Designing a minibinder against phosphoglycerate mutase

The target is phosphoglycerate mutase from Alphaproteobacteria.

Target sequence: MTTTFLLIRHAAHIHLDRVFSGRMPEVPLSETGREQARRLATSLSPEPIGRVIASPLDRTRETAQAIADTHGLAVETDRSLREIDLGDWTGRTLDGFGDDPEWRAWNTQRGTARIPGGETMAEATGRIVGLLNRLAHEPADATIAIVSHSDMIRGAVAHVLGLPLDNLLRFDIHPASVTRVVWGDWGAKLTSLNERGGA

Starting binder sequence: MTVQEFVAEHPEVRRVYEEATAEAKREHSTRALRAAKREVERMAREGNYTPAERRHALRVAEALQGDIWPVDYLKSQ

All structures and outcomes described here are computed predictions that have not been verified by experiment.

Does Y to V at binder position 73 enhance binding to the target? No, it is predicted to reduce binding. Neither design can be placed reliably on the target, so no contact explains the difference. The starting design stays.

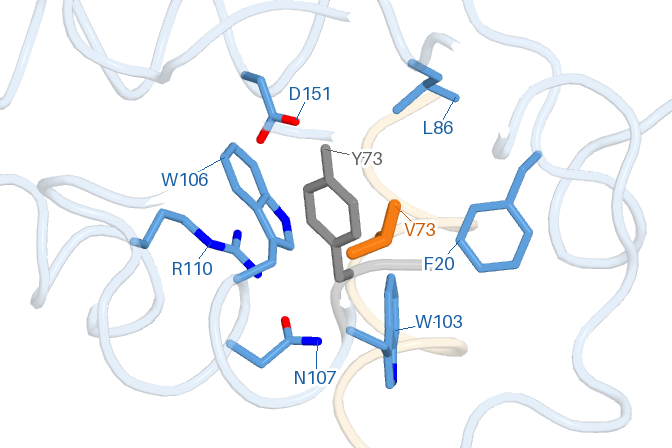
Y to V at position 73, with the old side chain gray, the new one orange, and target residues including F20, W103 and W106 blue. Throughout, dashed lines are the polar contacts of just the one model drawn; some don't hold up in repeat predictions, and the text doesn't count them.

What is the predicted effect on binding of H to Y at position 28, L to I at 74 and K to L at 75? Negative. The binder's placement remains too uncertain to suggest a reason, and the mutations are dropped.

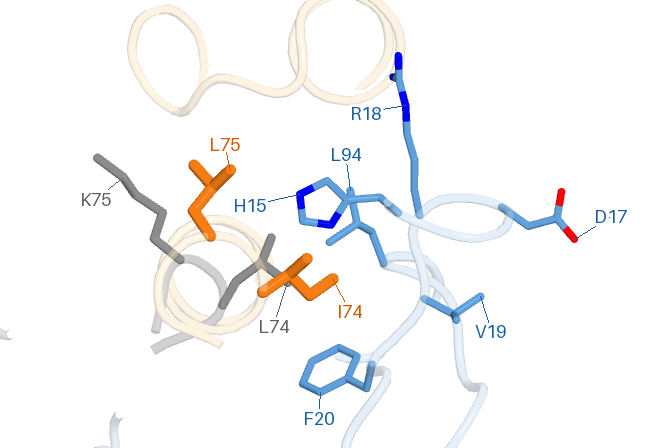
L to I at 74 and K to L at 75, with target D17, R18 and F20.

Would Q to R at position 4, D to H at 67 and K to H at 75 be worth keeping? Yes, predicted binding improves. The binder now takes a credible position, with its H75 against target D17. Its R4 and H67 make no lasting contact, and no mutation can be credited alone. All three carry forward into the best design so far.

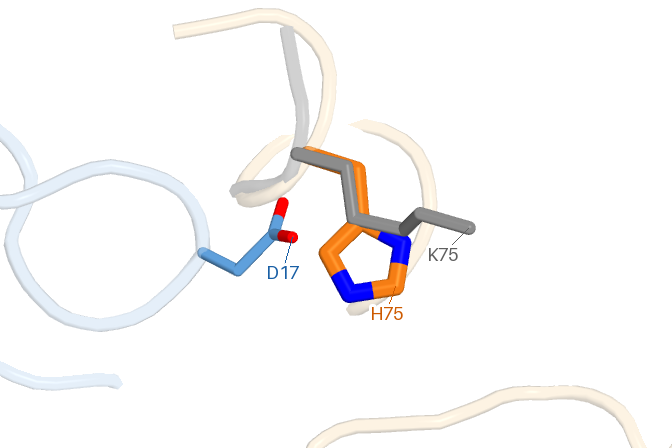
K to H at 75, with target D17.

Could you say whether P to M at position 70 makes binding tighter or looser than in the best design so far? Much tighter, by prediction. Proline touches target W103 and N107, whereas methionine lies against L94 and W103. Its long, flexible side chain probably suits this hydrophobic patch, and removing proline may also help the binder's fourth helix.

The binder shifts as well. Its K25 forms a salt bridge with target D95, its H28 meets D17, and its G66 backbone hydrogen-bonds to W103. Meanwhile its Y73 leaves target W106 and R110, and its Q77 loses a hydrogen bond to D151. The mutation is kept.

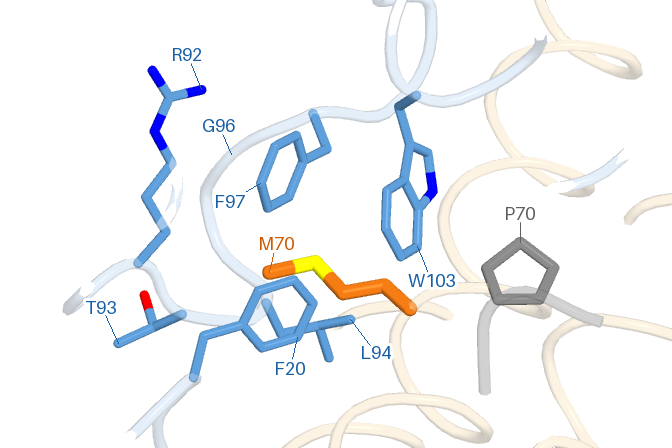
P to M at 70, with target F20, L94 and W103.

Is there any binding penalty from H to G at position 28, L to M at 74 and H to K at 75? None; the prediction is a gain. Binder M74 keeps leucine's contacts with target D17 through F20 and also reaches T93 and L94. Both histidines' hydrogen bonds to target D17 disappear, but binder A63 meets target F97 and binder Q77 hydrogen-bonds to the backbone of target G22. The wider packing may outweigh the losses. All three mutations are kept.

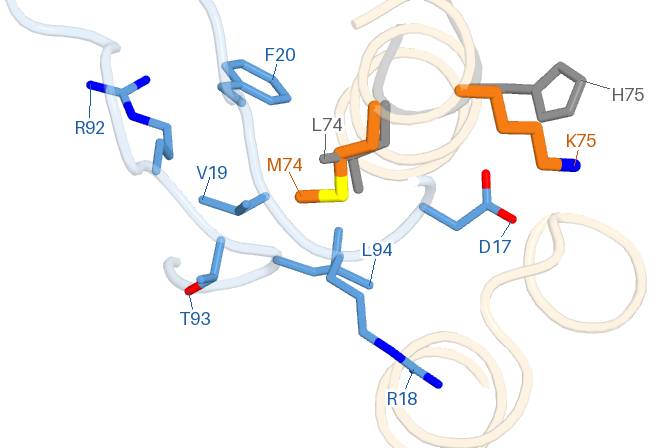
L to M at 74 and H to K at 75, with target D17, F20, T93 and L94.

Up, down or flat: where does predicted binding go with R to A at position 4, A to L at 63 and M to V at 74? Down. The shorter valine misses target T93, and binder positions 3, 4, 7, 17 and 63 all lose target F97. New contacts, including binder M70 with F97, apparently cannot compensate. The mutations are dropped.

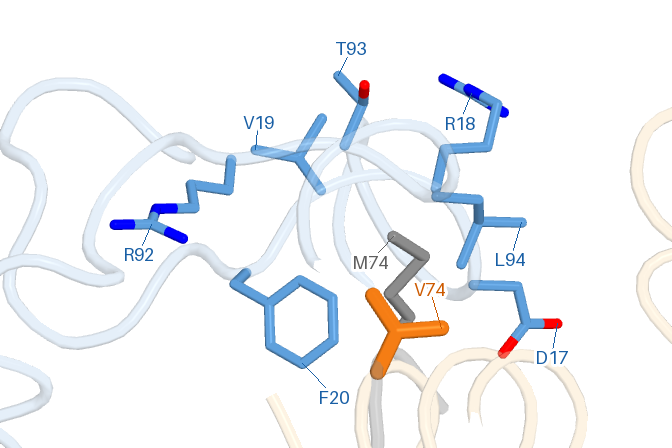
M to V at 74, with target F20, T93 and L94.

Do Y to T at position 17, Y to F at 73 and Q to H at 77 enhance binding? No, predicted binding falls sharply, and the binder has no reliable placement. Threonine is probably too short to replace tyrosine against target F97, and phenylalanine lacks the hydroxyl to hydrogen-bond with target D151. These possible causes cannot be separated from the mutation at 77. None is kept.

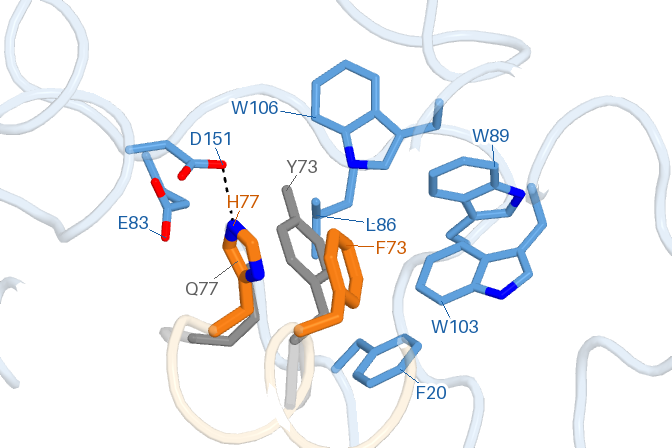
Q to H at 77 and Y to F at 73, with target F20, W106 and D151.

What verdict describes the predicted effect of Y to E at position 17, E to Y at 62 and Q to T at 77? Negative, and strongly so. No dependable complex emerges. Putting a charge where binder Y17 meets target F97 may hurt, as may shortening binder Q77, which reaches the backbone of target G22. The variant is set aside.

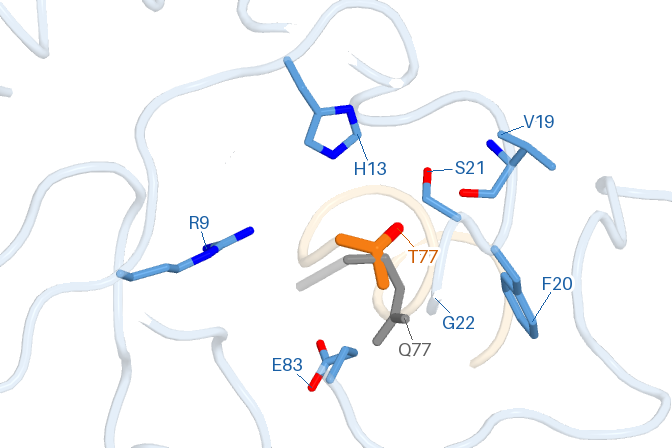
Q to T at 77, overlaid on the earlier design's pose, with target R9, H13 and G22.

If A to D at position 24, A to S at 63 and W to Y at 69 were adopted, would they be worth keeping? No, predicted binding declines steeply, and the binder's position becomes uncertain. Tyrosine may cover target W103, R104, N107 and T108 less well than tryptophan, while the other mutations add polarity near hydrophobic target L94 and F97.

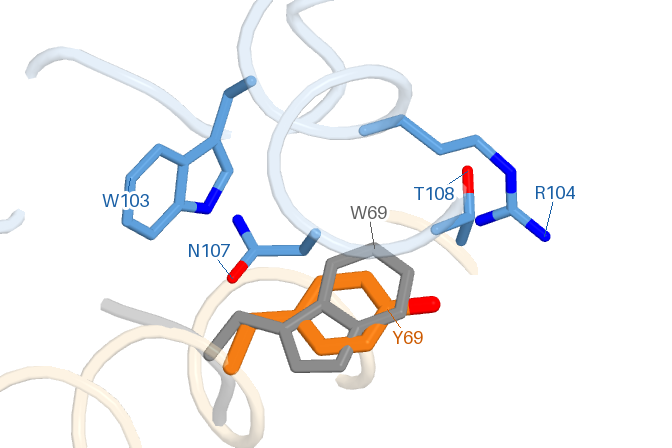
W to Y at 69, with target W103, R104, N107 and T108.

With R to Q at position 4, W to E at 69 and S to D at 76, does the binder hold more tightly or more loosely? Far more loosely, in the model. Binder D76 gains a hydrogen bond to target S150 and a salt bridge with R154. However, binder position 69 loses target R104 and T108, and position 4 loses F97. The polar gains seem a poor trade for this packing, and nothing carries forward.

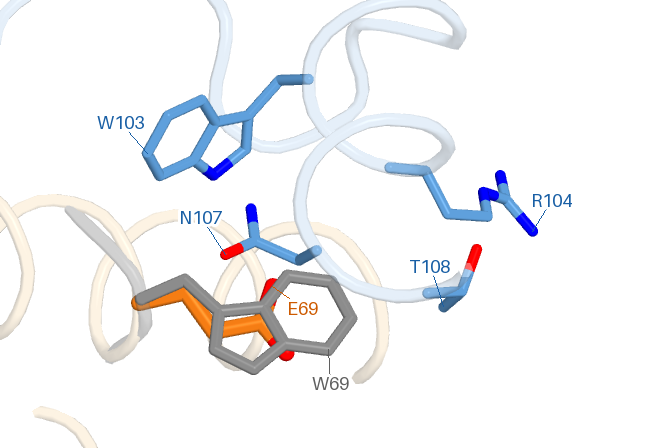
W to E at 69, with target W103, R104, N107 and T108.

Do A to Y at position 24, K to Y at 25 and M to I at 74 carry a binding penalty? Yes, a large one is predicted. Both tyrosines rest against target R18 and L94, but hydrogen bonds replace the salt bridge to target D95. Isoleucine, shorter than methionine and branched, loses target D17, T93 and L94. Lost reach and lost charge pairing could both matter. The mutations are dropped.

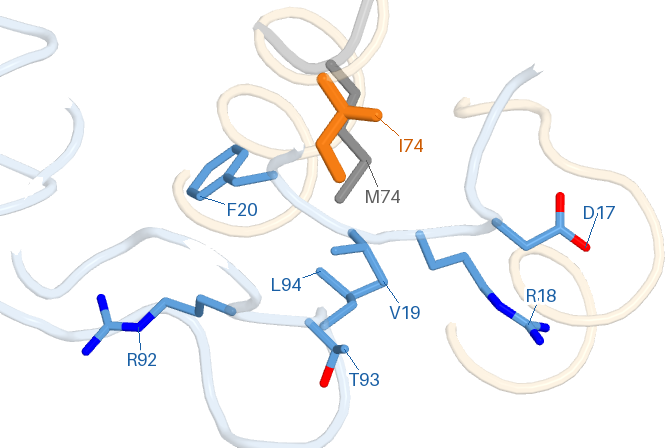
M to I at 74, with target D17, F20, T93 and L94.

Is predicted binding up, down or flat with R to Q at position 4, A to E at 52 and H to A at 67? Down. Binder H67 nestles against target L94, F97 and G98 and hydrogen-bonds to the backbone of G96 and F97, whereas alanine only grazes L94. Binder position 4 also loses F97, while position 52 makes no steady contact either way. A looser hold on this target loop is the likely cause. The best design so far stands.

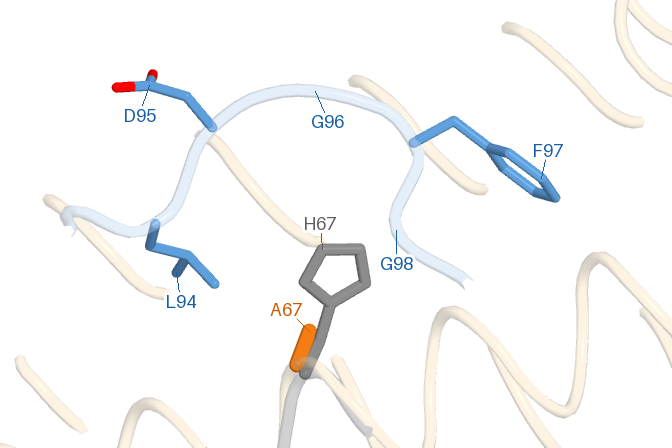
H to A at 67, with target L94 through G98.

Is binding enhanced by R to K at position 4, A to Q at 63 and Q to I at 77? No, it is predicted to be greatly reduced. Binder I77 touches target E83 and L86 but gives up hydrogen bonds to H10, G22 and R59. Target F97 also loses binder positions 3, 4, 7, 17 and 63. Either loss could contribute, and the variant is discarded.

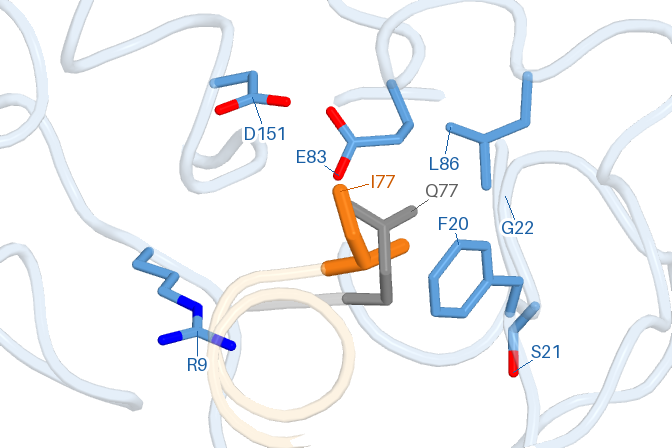
Q to I at 77, with target G22, E83 and L86.

What effect on binding is expected from R to Q at position 4, E to G at 62 and H to N at 67? Negative. Binder N67 still touches target L94, but bonds to the backbone of D95 instead of G96 and F97. Binder positions 3, 4, 7 and 17 lose F97 too, while position 62 remains marginal. Weaker packing around F97 plausibly explains the decline. None is kept.

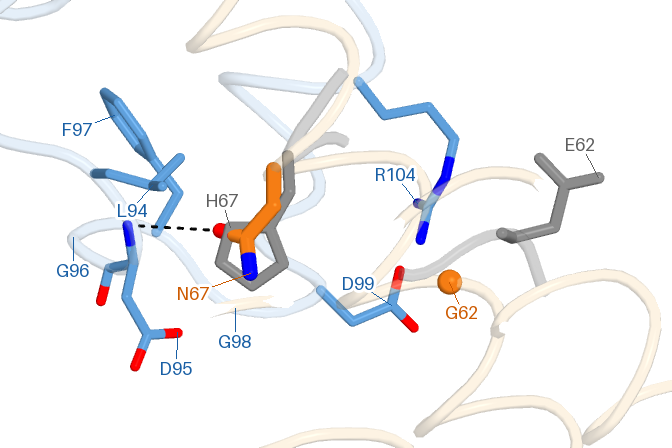
H to N at 67 and E to G at 62, with target L94 through D99.

Would R to W at position 4 be worth adopting? No, predicted binding declines. Tryptophan touches target F97 as arginine does, but binder V7 loses its contact there. The bulky ring may keep its neighbour in the first helix from settling against the target.

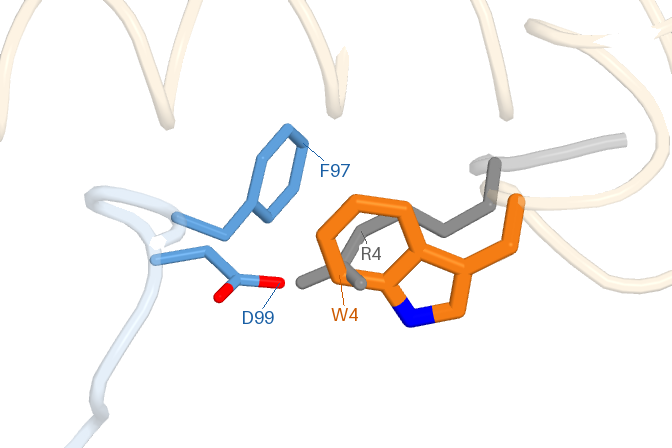
R to W at 4, with target F97 and D99.

Could you tell whether W to N at position 69, Y to N at 73 and Q to E at 77 tighten or loosen binding? They are predicted to loosen it greatly, leaving no trustworthy placement. Small polar side chains probably cannot replace the aromatic rings beside target W103, though the new charge at 77 may contribute. The mutations are dropped.

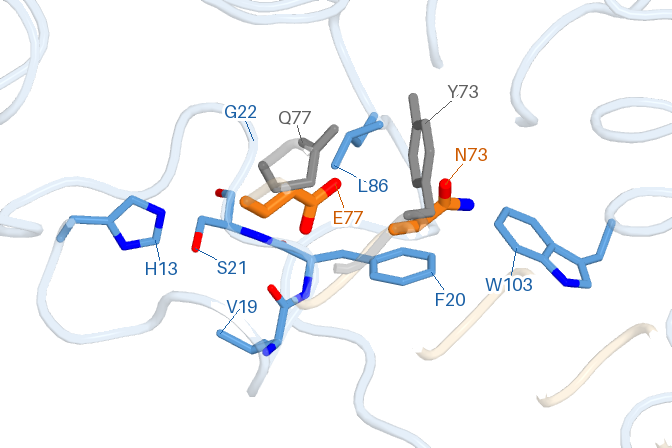
Q to E at 77 and Y to N at 73, overlaid on the earlier design's pose, with target H13, F20 and W103.

The overall best design comes from the fifth trial and carries the new residues R4, G28, H67, M70 and M74, with position 75 back at lysine. It is predicted to bind far better than the start, with a confidently modelled interface.

Final binder sequence: MTVREFVAEHPEVRRVYEEATAEAKREGSTRALRAAKREVERMAREGNYTPAERRHALRVAEALQGHIWMVDYMKSQ

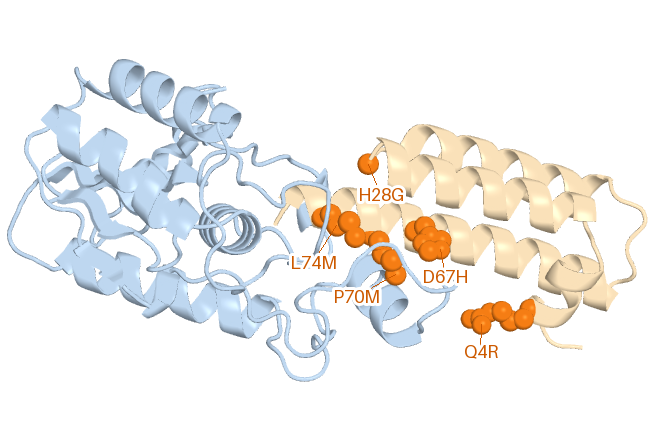
The final complex, with the target pale blue, the binder pale orange, and side chains that differ from the start as orange spheres.

The predictions favor a binder whose fourth helix presents flexible hydrophobic and aromatic side chains. Binder M70, the only improvement tested alone, fits target F20, L94 and W103, while binder M74 spans the target loops around F20 and L94. Binder W69 and Y73 both meet target W103, and the tyrosine also hydrogen-bonds to D151.

They also favor surrounding target F97 with binder V3, R4, V7, Y17, a small A63 and a hydrogen-bonding H67. A positive binder K25 pairs with target D95, and the terminal Q77 supplies polar anchoring, largely through its backbone.

Most of these preferences are inferred from combined mutations. Within that limit, the predictions argue against proline at 70, short branched residues at 74, smaller side chains at 17, 67, 69 or 73, tryptophan at 4, replacing Q77, and gaining new contacts at the expense of packing around target F97.